The site addressed here on the divalent-cation tolerance protein CutA, from Nitrosomonas sp., mixes acidic side chains with aliphatic and aromatic ones across helices, strands and loops. A binder, in this case an antibody Fv, must cover the nonpolar surface without leaving buried polar groups unpaired. All structures and binding effects below come from computational prediction, not laboratory measurement.

Target: MIETMLVITNFPDKKSALTFAQALIDKRLAACVNIMNGCTSVYRWQNNTEIADEIPIFVKTQPAHYQQVEELIVAMHPYELPEVITVPITGGLSDYLQWIIEETT

Starting design: VH: EVQLVQSGAEVKKPGESLKISCQAFGYTSDFNFMEWIRQMPGQGLEWIGLILPFIGFPNYNENFKGQATLSADKSSSTAYLQWSSLKASDTAMYFCARDISSSYYTFALGYWGQGTMVTVSS VL: DVVMTQTPLSLPVTPGEPASISCTSGQSPPHPRGRNSLHWYLQKPGQSPKLLIYKDSNRFSGVPDRFSGSGSGTDFTLKISRVEAEDVGVYFCSQYLKLVTTFGQGTKLEIK

Computed backbone of the complex, before any changes:
């Protein structure tokens, strides 16, 4: 059974997202990082409704690297409370899931 | 009670290189971000760079790229600053410092080494 | 590149009187959820700097309550309600953003 995970975060701009993604790849903490075009986020913050344009980022990695990925997000992210959530990958193309493991080992 | 202990003072000639160590005690299992700062005599604080110890990823002040090199050894809780091709203007006190270590990374430098005086003269 | 501007650079104070030091960040307007990584340090003669205030207004362990910090946006203030002789030294603000720490020039506080 190939254990892989998706880490999701949102950055405020594409330049910081790309710098973050390159650092993950260079350190073999992710096999692939998807940087999306953007989304509109609606949320409450300090009693105010906020609307912001953000850049969603999907990090494909293995569970063993989560703490290092979190460390890098917190260090590079401009937000006081950055979004960092995980989704276990419960299935997929076997060769692709194996590739994720190989590129993060 | 975190303590940072730096290697001793050094006297160097122009063109020589430097390697300073900074060892953390009392907080070894959570060896956190380490930052390096220098202070020329009578001057303010100049940030040199930082290193993320889990990853080993350094980031530098643009003014010191190509001169300063940061590294860390997690197994010994030791960070290193290397400086190539020293000049007389590199005469300074060199400090290591790190985060106060909270549940939310604060990047507040709560713990400082004692400083390493480096004198570069002919 | 962020520039931190401190004022005043020299601050002579009579013991028992209040003191105030300002720090202005030259960065772009902050994000509404922007990280508050503005900190204050005191360096006494011949010593390493010591953390006084972190994240704008939080006193570090062992710092007397006569020290307080405040601010918003790009403008930050350190206040000493009643200056004592032991408060002499150079005060630095700093800000952390995206793997970079920037220090202000320093404010030398002296007893007149």
């Amino acid at each position: 059974m190939i254990e892989t995970m998706l880490v999701i975060t949102n950055f405020p701009d594409k330049k910081s997202a790309l710098t973050f993604a390159q650092a993950l790849i260079d350190k073999r903490l992710a096999a692939c990082v998807n940087i999306m075009n953007g989304c509109t986020s609606v949320y409450r913050w300090q009693n105010n409704t906020e609307i912001a344009d953000e850049i969603p980022i999907f990090v494909k990695t293995q569970p063993a690297h989560y703490q290092q990925v979190e460390e890098l997000i917190v260090a590079m992210h401009p937000y006081e409370l950055p979004e960092v959530i995980t989704v276990p990958i419960t299935g997929g193309l076997s060769d692709y899931l194996q590739w994720i493991i190989e590129e993060t080992t | 009670e975190v303590q940072l202990v730096q290697s001793g003072a050094e006297v160097k000639k122009p063109g020589e290189s430097l390697k300073i160590s900074c060892q953390a005690f009392g907080y070894t299992s959570d060896f956190n971000f380490m930052e390096w700062i220098r202070q020329m005599p009578g001057q303010g604080l100049e940030w040199i760079g930082l290193i993320l110890p889990f990853i080993g990823f350094p980031n530098y002040n643009e003014n010191f790229k190509g001169q300063a090199t940061l590294s860390a050894d997690k197994s010994s809780s030791t960070a290193y600053l290397q400086w190539s091709s020293l000049k007389a203007s590199d005469t300074a006190m060199y400090f290591c410092a790190r985060d106060i270590s909270s549940s939310y990374y604060t990047f507040a430098l709560g713990y400082w080494g004692q400083g390493t005086m480096v004198t570069v003269s002919s | 590149d962020v520039v931190m501007t401190q004022t005043p650079l020299s601050l002579p104070v009579t013991p028992g009187e209040p003191a105030s030091i300002s720090c202005t960040s030259g960065q772009s307007p902050p994000h509404p959820r922007g990280r508050n990584s503005l900190h204050w340090y005191l360096q006494k003669p011949g010593q390493s700097p010591k953390l006084l205030i972190y994240k704008d207004s939080n006193r570090f362990s062992g710092v007397p309550d006569r020290f307080s910090g405040s601010g918003s946006g790009t403008d930050f203030t350190l206040k000493i309600s009643r200056v004592e002789a032991e408060d002499v030294g150079v005060y630095f603000c700093s800000q952390y953003l995206k793997l970079v720490t920037t220090f202000g020039q320093g404010t030398k506080l002296e007893i007149k």

Binder residues carry H: (heavy chain) or L: (light chain) and are numbered sequentially along each chain; unprefixed residues are the target's. Each step is compared with the parent, the best design up to that point.

The first step changes L:Tyr96 to Asn in CDR-L3, where the tyrosine hydrogen-bonds to the backbone of Ala75. In our computational screen, the substitution is predicted to weaken binding greatly. No reliable pose emerges; asparagine may be too short to reach that backbone.

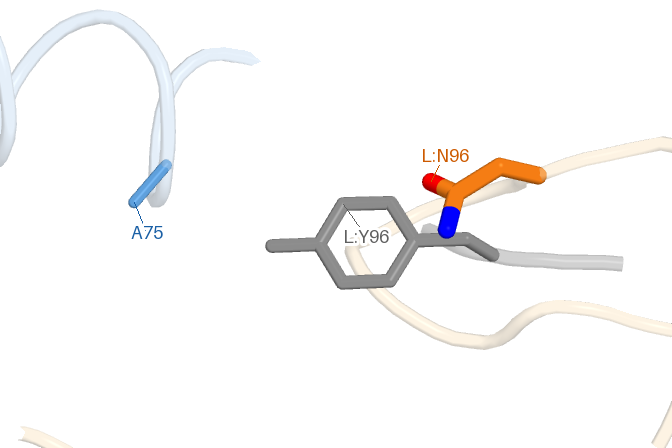
L:Tyr96 to Asn beside Ala75, with the old side chain gray, the new one orange and target residues blue. Throughout, dashed lines are the polar contacts of just the one model drawn; some don't hold up in repeat predictions, and the text doesn't count them.

Step 2 combines L:Arg33 to Trp with L:Lys55 to Ile. The CDR-L1 arginine lies against Tyr43, Trp45 and Tyr79, forms a salt bridge with Glu54 and makes a main-chain hydrogen bond with Glu80, while the CDR-L2 lysine pairs with the Glu80 carboxylate. The predicted verdict is sharply reduced binding, with the placement uncertain. Both substitutions remove a charge partner of a glutamate, and their effects cannot be separated.

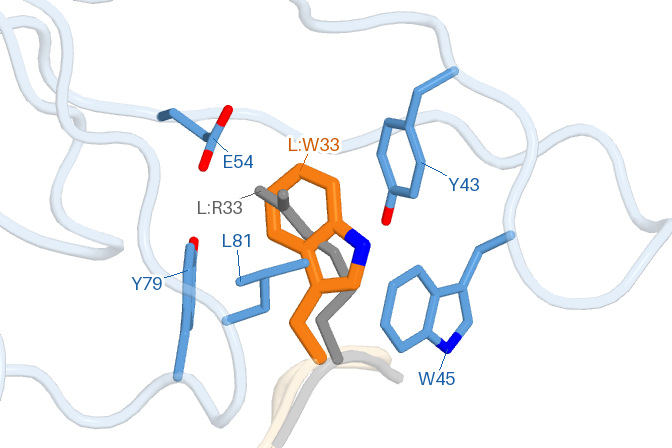
L:Arg33 to Trp with Tyr43, Trp45, Glu54, Tyr79 and Leu81.

Step 3 pairs H:Phe54 to Trp with L:Arg35 to Ser. The CDR-H2 phenylalanine contacts Gln67, Gln68 and Glu71. The CDR-L1 arginine hydrogen-bonds to the backbone of Val74, His77, Pro78 and Tyr79 and rests against Tyr79 and Glu80. Together, these substitutions greatly weaken modelled binding, and the complex is poorly defined. Added bulk or lost hydrogen bonds could be responsible.

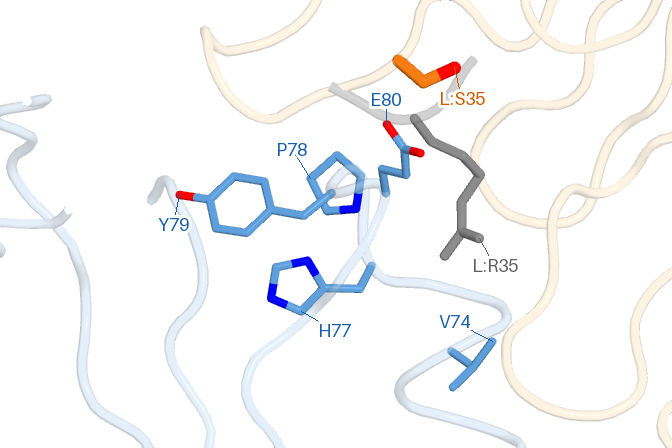
L:Arg35 to Ser with Val74, His77, Pro78, Tyr79 and Glu80.

Step 4 changes L:Arg35 to Ile alone, at the same backbone contacts. Our screen predicts much weaker binding and yields no dependable pose. Like serine, isoleucine lacks the long reach and guanidinium group that probably suit the carbonyls at this helix end.

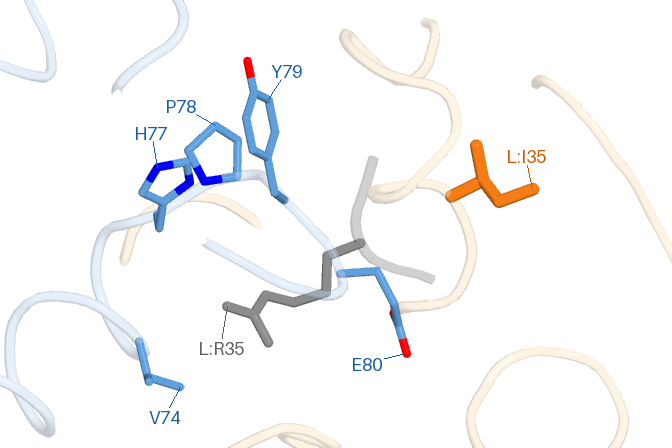
L:Arg35 to Ile, overlaid on the parent's pose, with Val74, His77, Pro78, Tyr79 and Glu80.

Step 5 changes H:Phe107 to Tyr in CDR-H3, where the ring sits against Ala75. The computed verdict is essentially unchanged binding. Tyrosine only grazes Val74 and Ala75, and its hydroxyl apparently adds nothing. The starting design remains the parent.

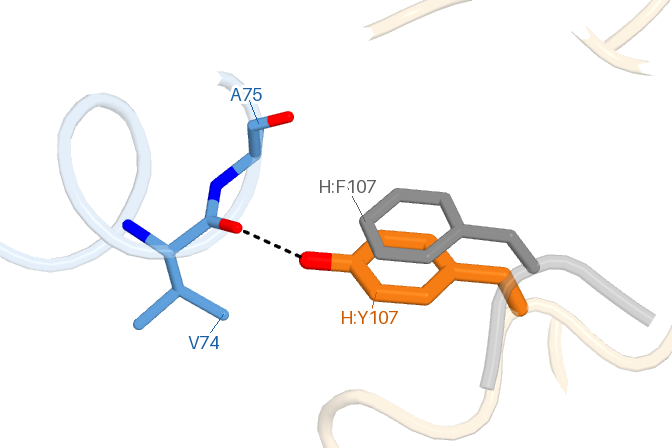
H:Phe107 to Tyr with Val74 and Ala75.

Step 6 combines L:His31 to Tyr with L:Lys98 to Glu. The CDR-L1 histidine contacts Tyr79, and the CDR-L3 lysine brushes Asp13, Ser16, Ala75 and Met76. The pair strengthens predicted binding and is carried forward. L:Tyr31 reaches Pro12, Pro78 and Tyr79 and hydrogen-bonds to Asp13, while L:Glu98 makes only glancing contacts and H:Phe54 loses Gln68. A larger ring with a polar tip plausibly suits prolines bordered by a carboxylate, although neither substitution is tested alone.

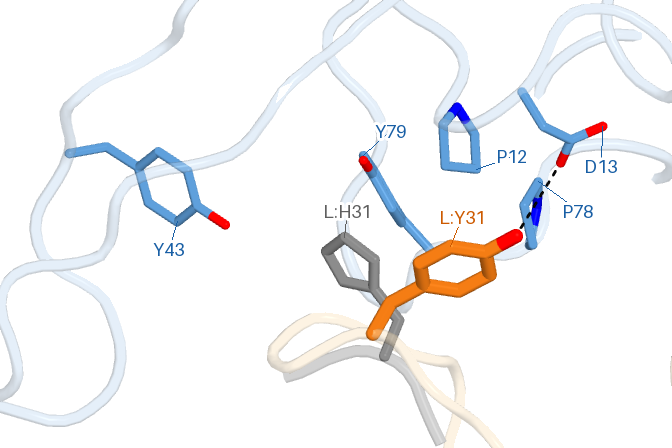
L:His31 to Tyr with Pro12, Asp13, Tyr43, Pro78 and Tyr79.

Step 7 changes L:Arg33 to Asp, replacing the side chain that lies among the target's aromatics and pairs with Glu54. Binding is predicted to fall steeply, and no pose can be trusted. A short, negative side chain would be expected to cover the rings poorly and repel Glu54.

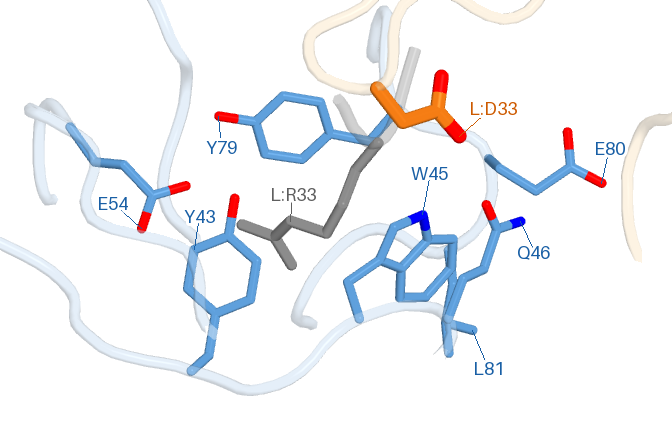
L:Arg33 to Asp, overlaid on the parent's pose, with Tyr43, Trp45, Glu54, Tyr79 and Glu80.

Step 8 changes H:Tyr104 to Glu at a CDR-H3 position with no persistent target contact. The verdict is about the same predicted binding, and the parent stays. Glutamate also stays clear of the target, which probably explains the tolerance. Elsewhere, H:Phe107 gains contact with Ala75 and H:Leu52 loses Leu72.

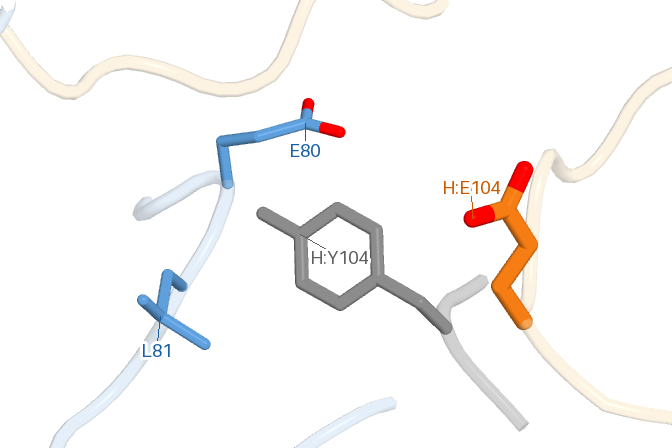
H:Tyr104 to Glu with Glu80 and Leu81.

Step 9 changes H:Phe54 to Ser. In this parent, the ring contacts Gln67 and Glu71, with a backbone hydrogen bond to the latter. The substitution strengthens modelled binding and is retained. Serine hydrogen-bonds to Glu71 and makes a backbone hydrogen bond with Gln68. H:Ile55 loses its bond to Glu71, but H:Gly56 gains one to Lys27, H:Phe57 reaches Ala23 and H:Phe107 meets Ala75. A small hydroxyl likely suits this polar stretch of helix better than a ring and lets the loop settle.

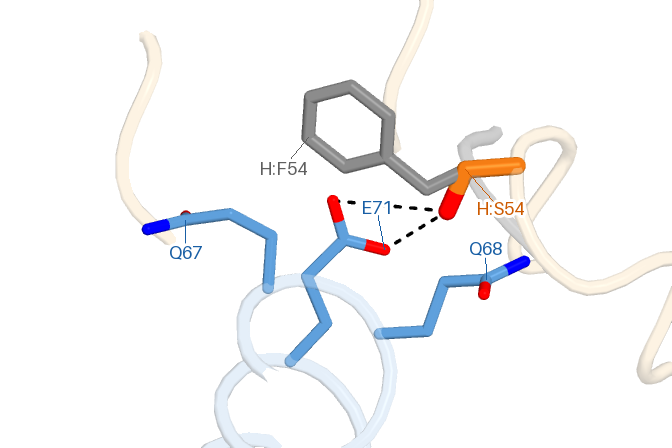
H:Phe54 to Ser with Gln67, Gln68 and Glu71.

Step 10 combines H:Phe57 to Asn with L:Arg33 to Val. The CDR-H2 ring covers Ala23, Lys27 and Leu72, and the arginine now adds a hydrogen bond to Tyr43 to its earlier contacts. Our screen predicts a large loss of binding, without a well-defined complex. Either the lost nonpolar cover or the lost salt bridge could account for it.

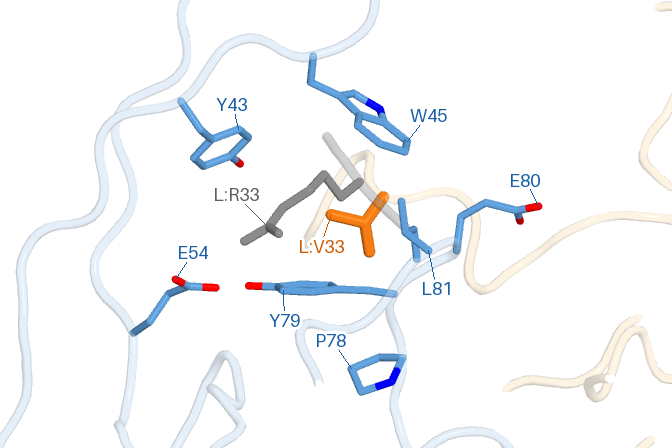
L:Arg33 to Val, overlaid on the parent's pose, with Tyr43, Trp45, Glu54, Tyr79 and Glu80.

Step 11 changes H:Ser102 to Ile, at a CDR-H3 position that makes no lasting contact with CutA. The computed verdict is little change in binding, so the parent is kept. Isoleucine makes no lasting contact either, and presumably has no target surface to bury.

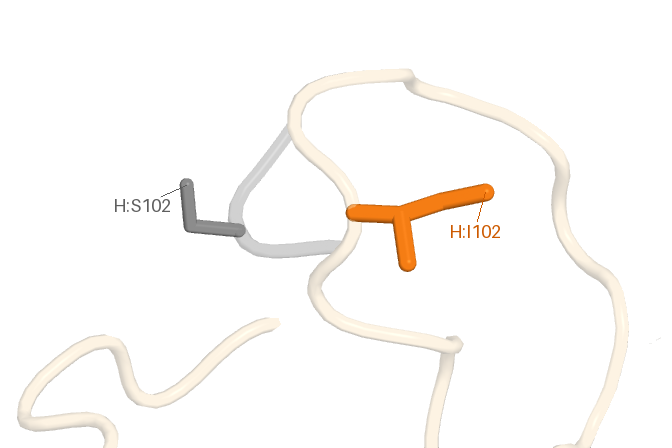
H:Ser102 to Ile, with the parent overlaid on the new pose and no target residue near enough to draw.

Step 12 changes L:Ser37 to Asp in CDR-L1, where serine has no stable target contact. The substitution strengthens predicted binding, and the variant becomes the parent. H:Tyr105 gains a hydrogen bond to Glu70, yet the aspartate lies near the like-charged Glu80, and L:Arg35 loses its bonds to the backbone of Val74, His77 and Tyr79. These contacts do not readily explain the gain.

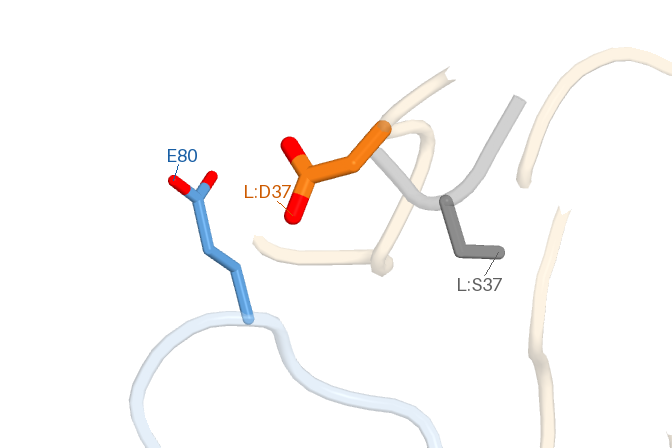
L:Ser37 to Asp with Glu80.

Step 13 changes H:Phe33 to Ile in CDR-H1. The ring touches Ala75 in the starting design but has no consistent target contact in this parent. Binding is predicted to weaken greatly. Isoleucine likewise stays off the target, while contacts vanish between H:Tyr105 and Glu70 (the hydrogen bond), L:Arg35 and Glu80, and L:Leu97 and Pro78. The ring may support the binding loops from within.

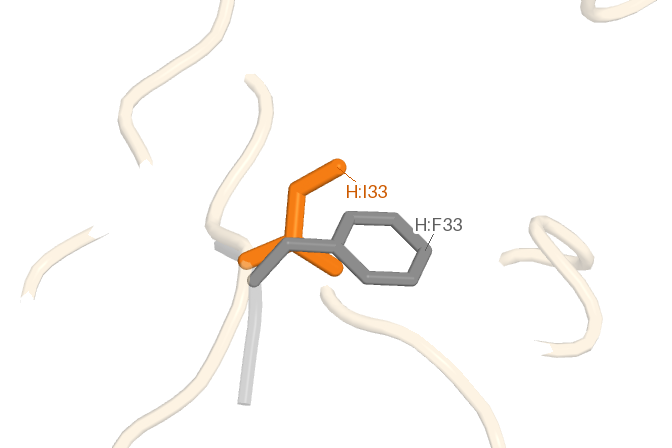
H:Phe33 to Ile, with no target residue near enough to draw.

Step 14 changes L:Arg33 to Trp on its own, at the position that engages Tyr43, Trp45, Tyr79, Glu54 and Glu80. The modelled verdict is much reduced binding. Tryptophan keeps the aromatic contacts and the main-chain bond to Glu80 and adds Glu50 and Ala52, but forfeits the salt bridge and the Tyr43 hydrogen bond. The pose shifts, separating L:Tyr31 from Asp13 and Pro78, and H:Ile55 from Lys27. Packing alone seems insufficient, consistent with every replacement tried here lacking a positive charge.

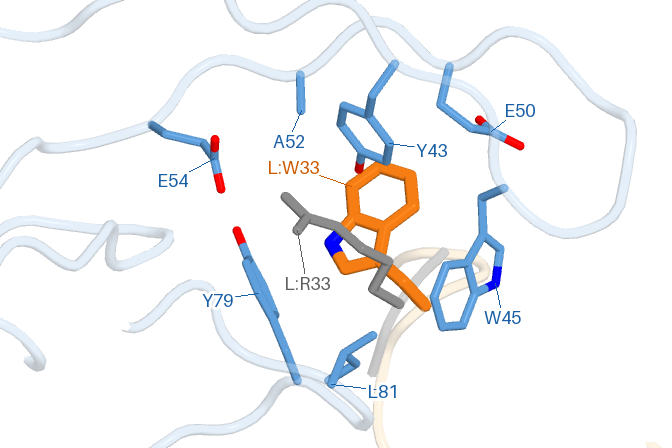
L:Arg33 to Trp with Tyr43, Trp45, Glu50, Ala52, Glu54 and Tyr79.

Step 15 combines H:Tyr105 to Phe with L:Tyr31 to Lys. The CDR-H3 tyrosine contacts Val74 and hydrogen-bonds to Glu70; the CDR-L1 tyrosine covers Pro12, Pro78 and Tyr79 and bonds to Asp13. The pair greatly weakens predicted binding. H:Phe105 lies against Glu71, Val74 and Ala75, while L:Lys31 disengages, leaving its patch to L:Pro30, and L:Leu99 loses a main-chain bond to Ala75. Each substitution removes a hydroxyl paired with a carboxylate, so either may contribute.

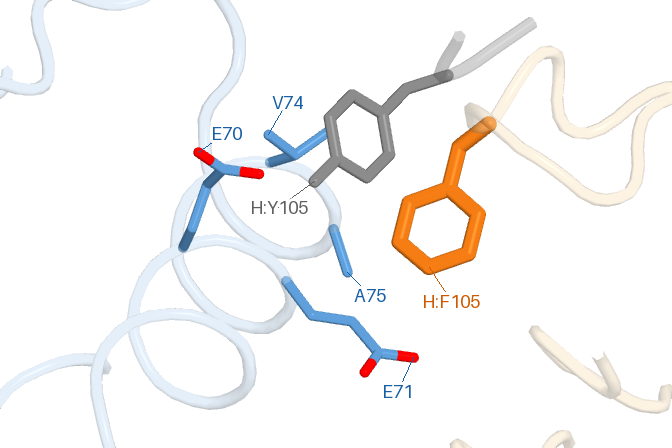
H:Tyr105 to Phe with Glu70, Glu71, Val74 and Ala75.

The best design overall is that of step 12, carrying H:Phe54 to Ser, L:His31 to Tyr, L:Ser37 to Asp and L:Lys98 to Glu. Its interface is modelled with confidence, and its predicted binding is far better than that of the starting design.

Final design: VH: EVQLVQSGAEVKKPGESLKISCQAFGYTSDFNFMEWIRQMPGQGLEWIGLILPSIGFPNYNENFKGQATLSADKSSSTAYLQWSSLKASDTAMYFCARDISSSYYTFALGYWGQGTMVTVSS VL: DVVMTQTPLSLPVTPGEPASISCTSGQSPPYPRGRNDLHWYLQKPGQSPKLLIYKDSNRFSGVPDRFSGSGSGTDFTLKISRVEAEDVGVYFCSQYLELVTTFGQGTKLEIK

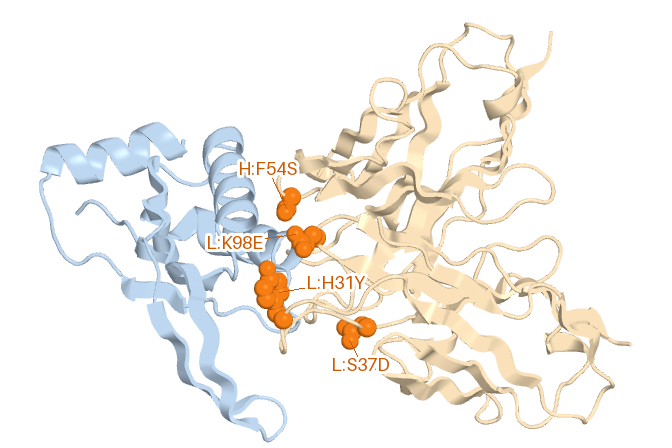
The final complex, with the target pale blue, the binder pale orange and side chains that differ from the start as orange spheres.

For this target, the predictions favor arginine at L:33, lying among Tyr43, Trp45 and Tyr79 and paired with Glu54. They also favor L:Arg35 beside the Pro78 loop, L:Tyr96 reaching the Ala75 backbone, a small hydroxyl at H:54 facing Glu71, and a supporting ring at H:33. Aspartate is preferred to serine at L:37, for unclear reasons. Tyrosines at L:31 and H:105, bonded to Asp13 and Glu70, appear well suited, though the evidence comes from paired substitutions. In the model, H:Leu52, H:Ile55, H:Phe57, H:Phe107 and L:Leu99 supply nonpolar cover for the helices around Leu72 and Ala75. The predictions argue against acidic or hydrophobic replacements at L:33, shorter side chains at L:35 or L:96, and removing the H:33 ring, while the substitutions tried at H:102, H:104 and H:107 offer no clear gain.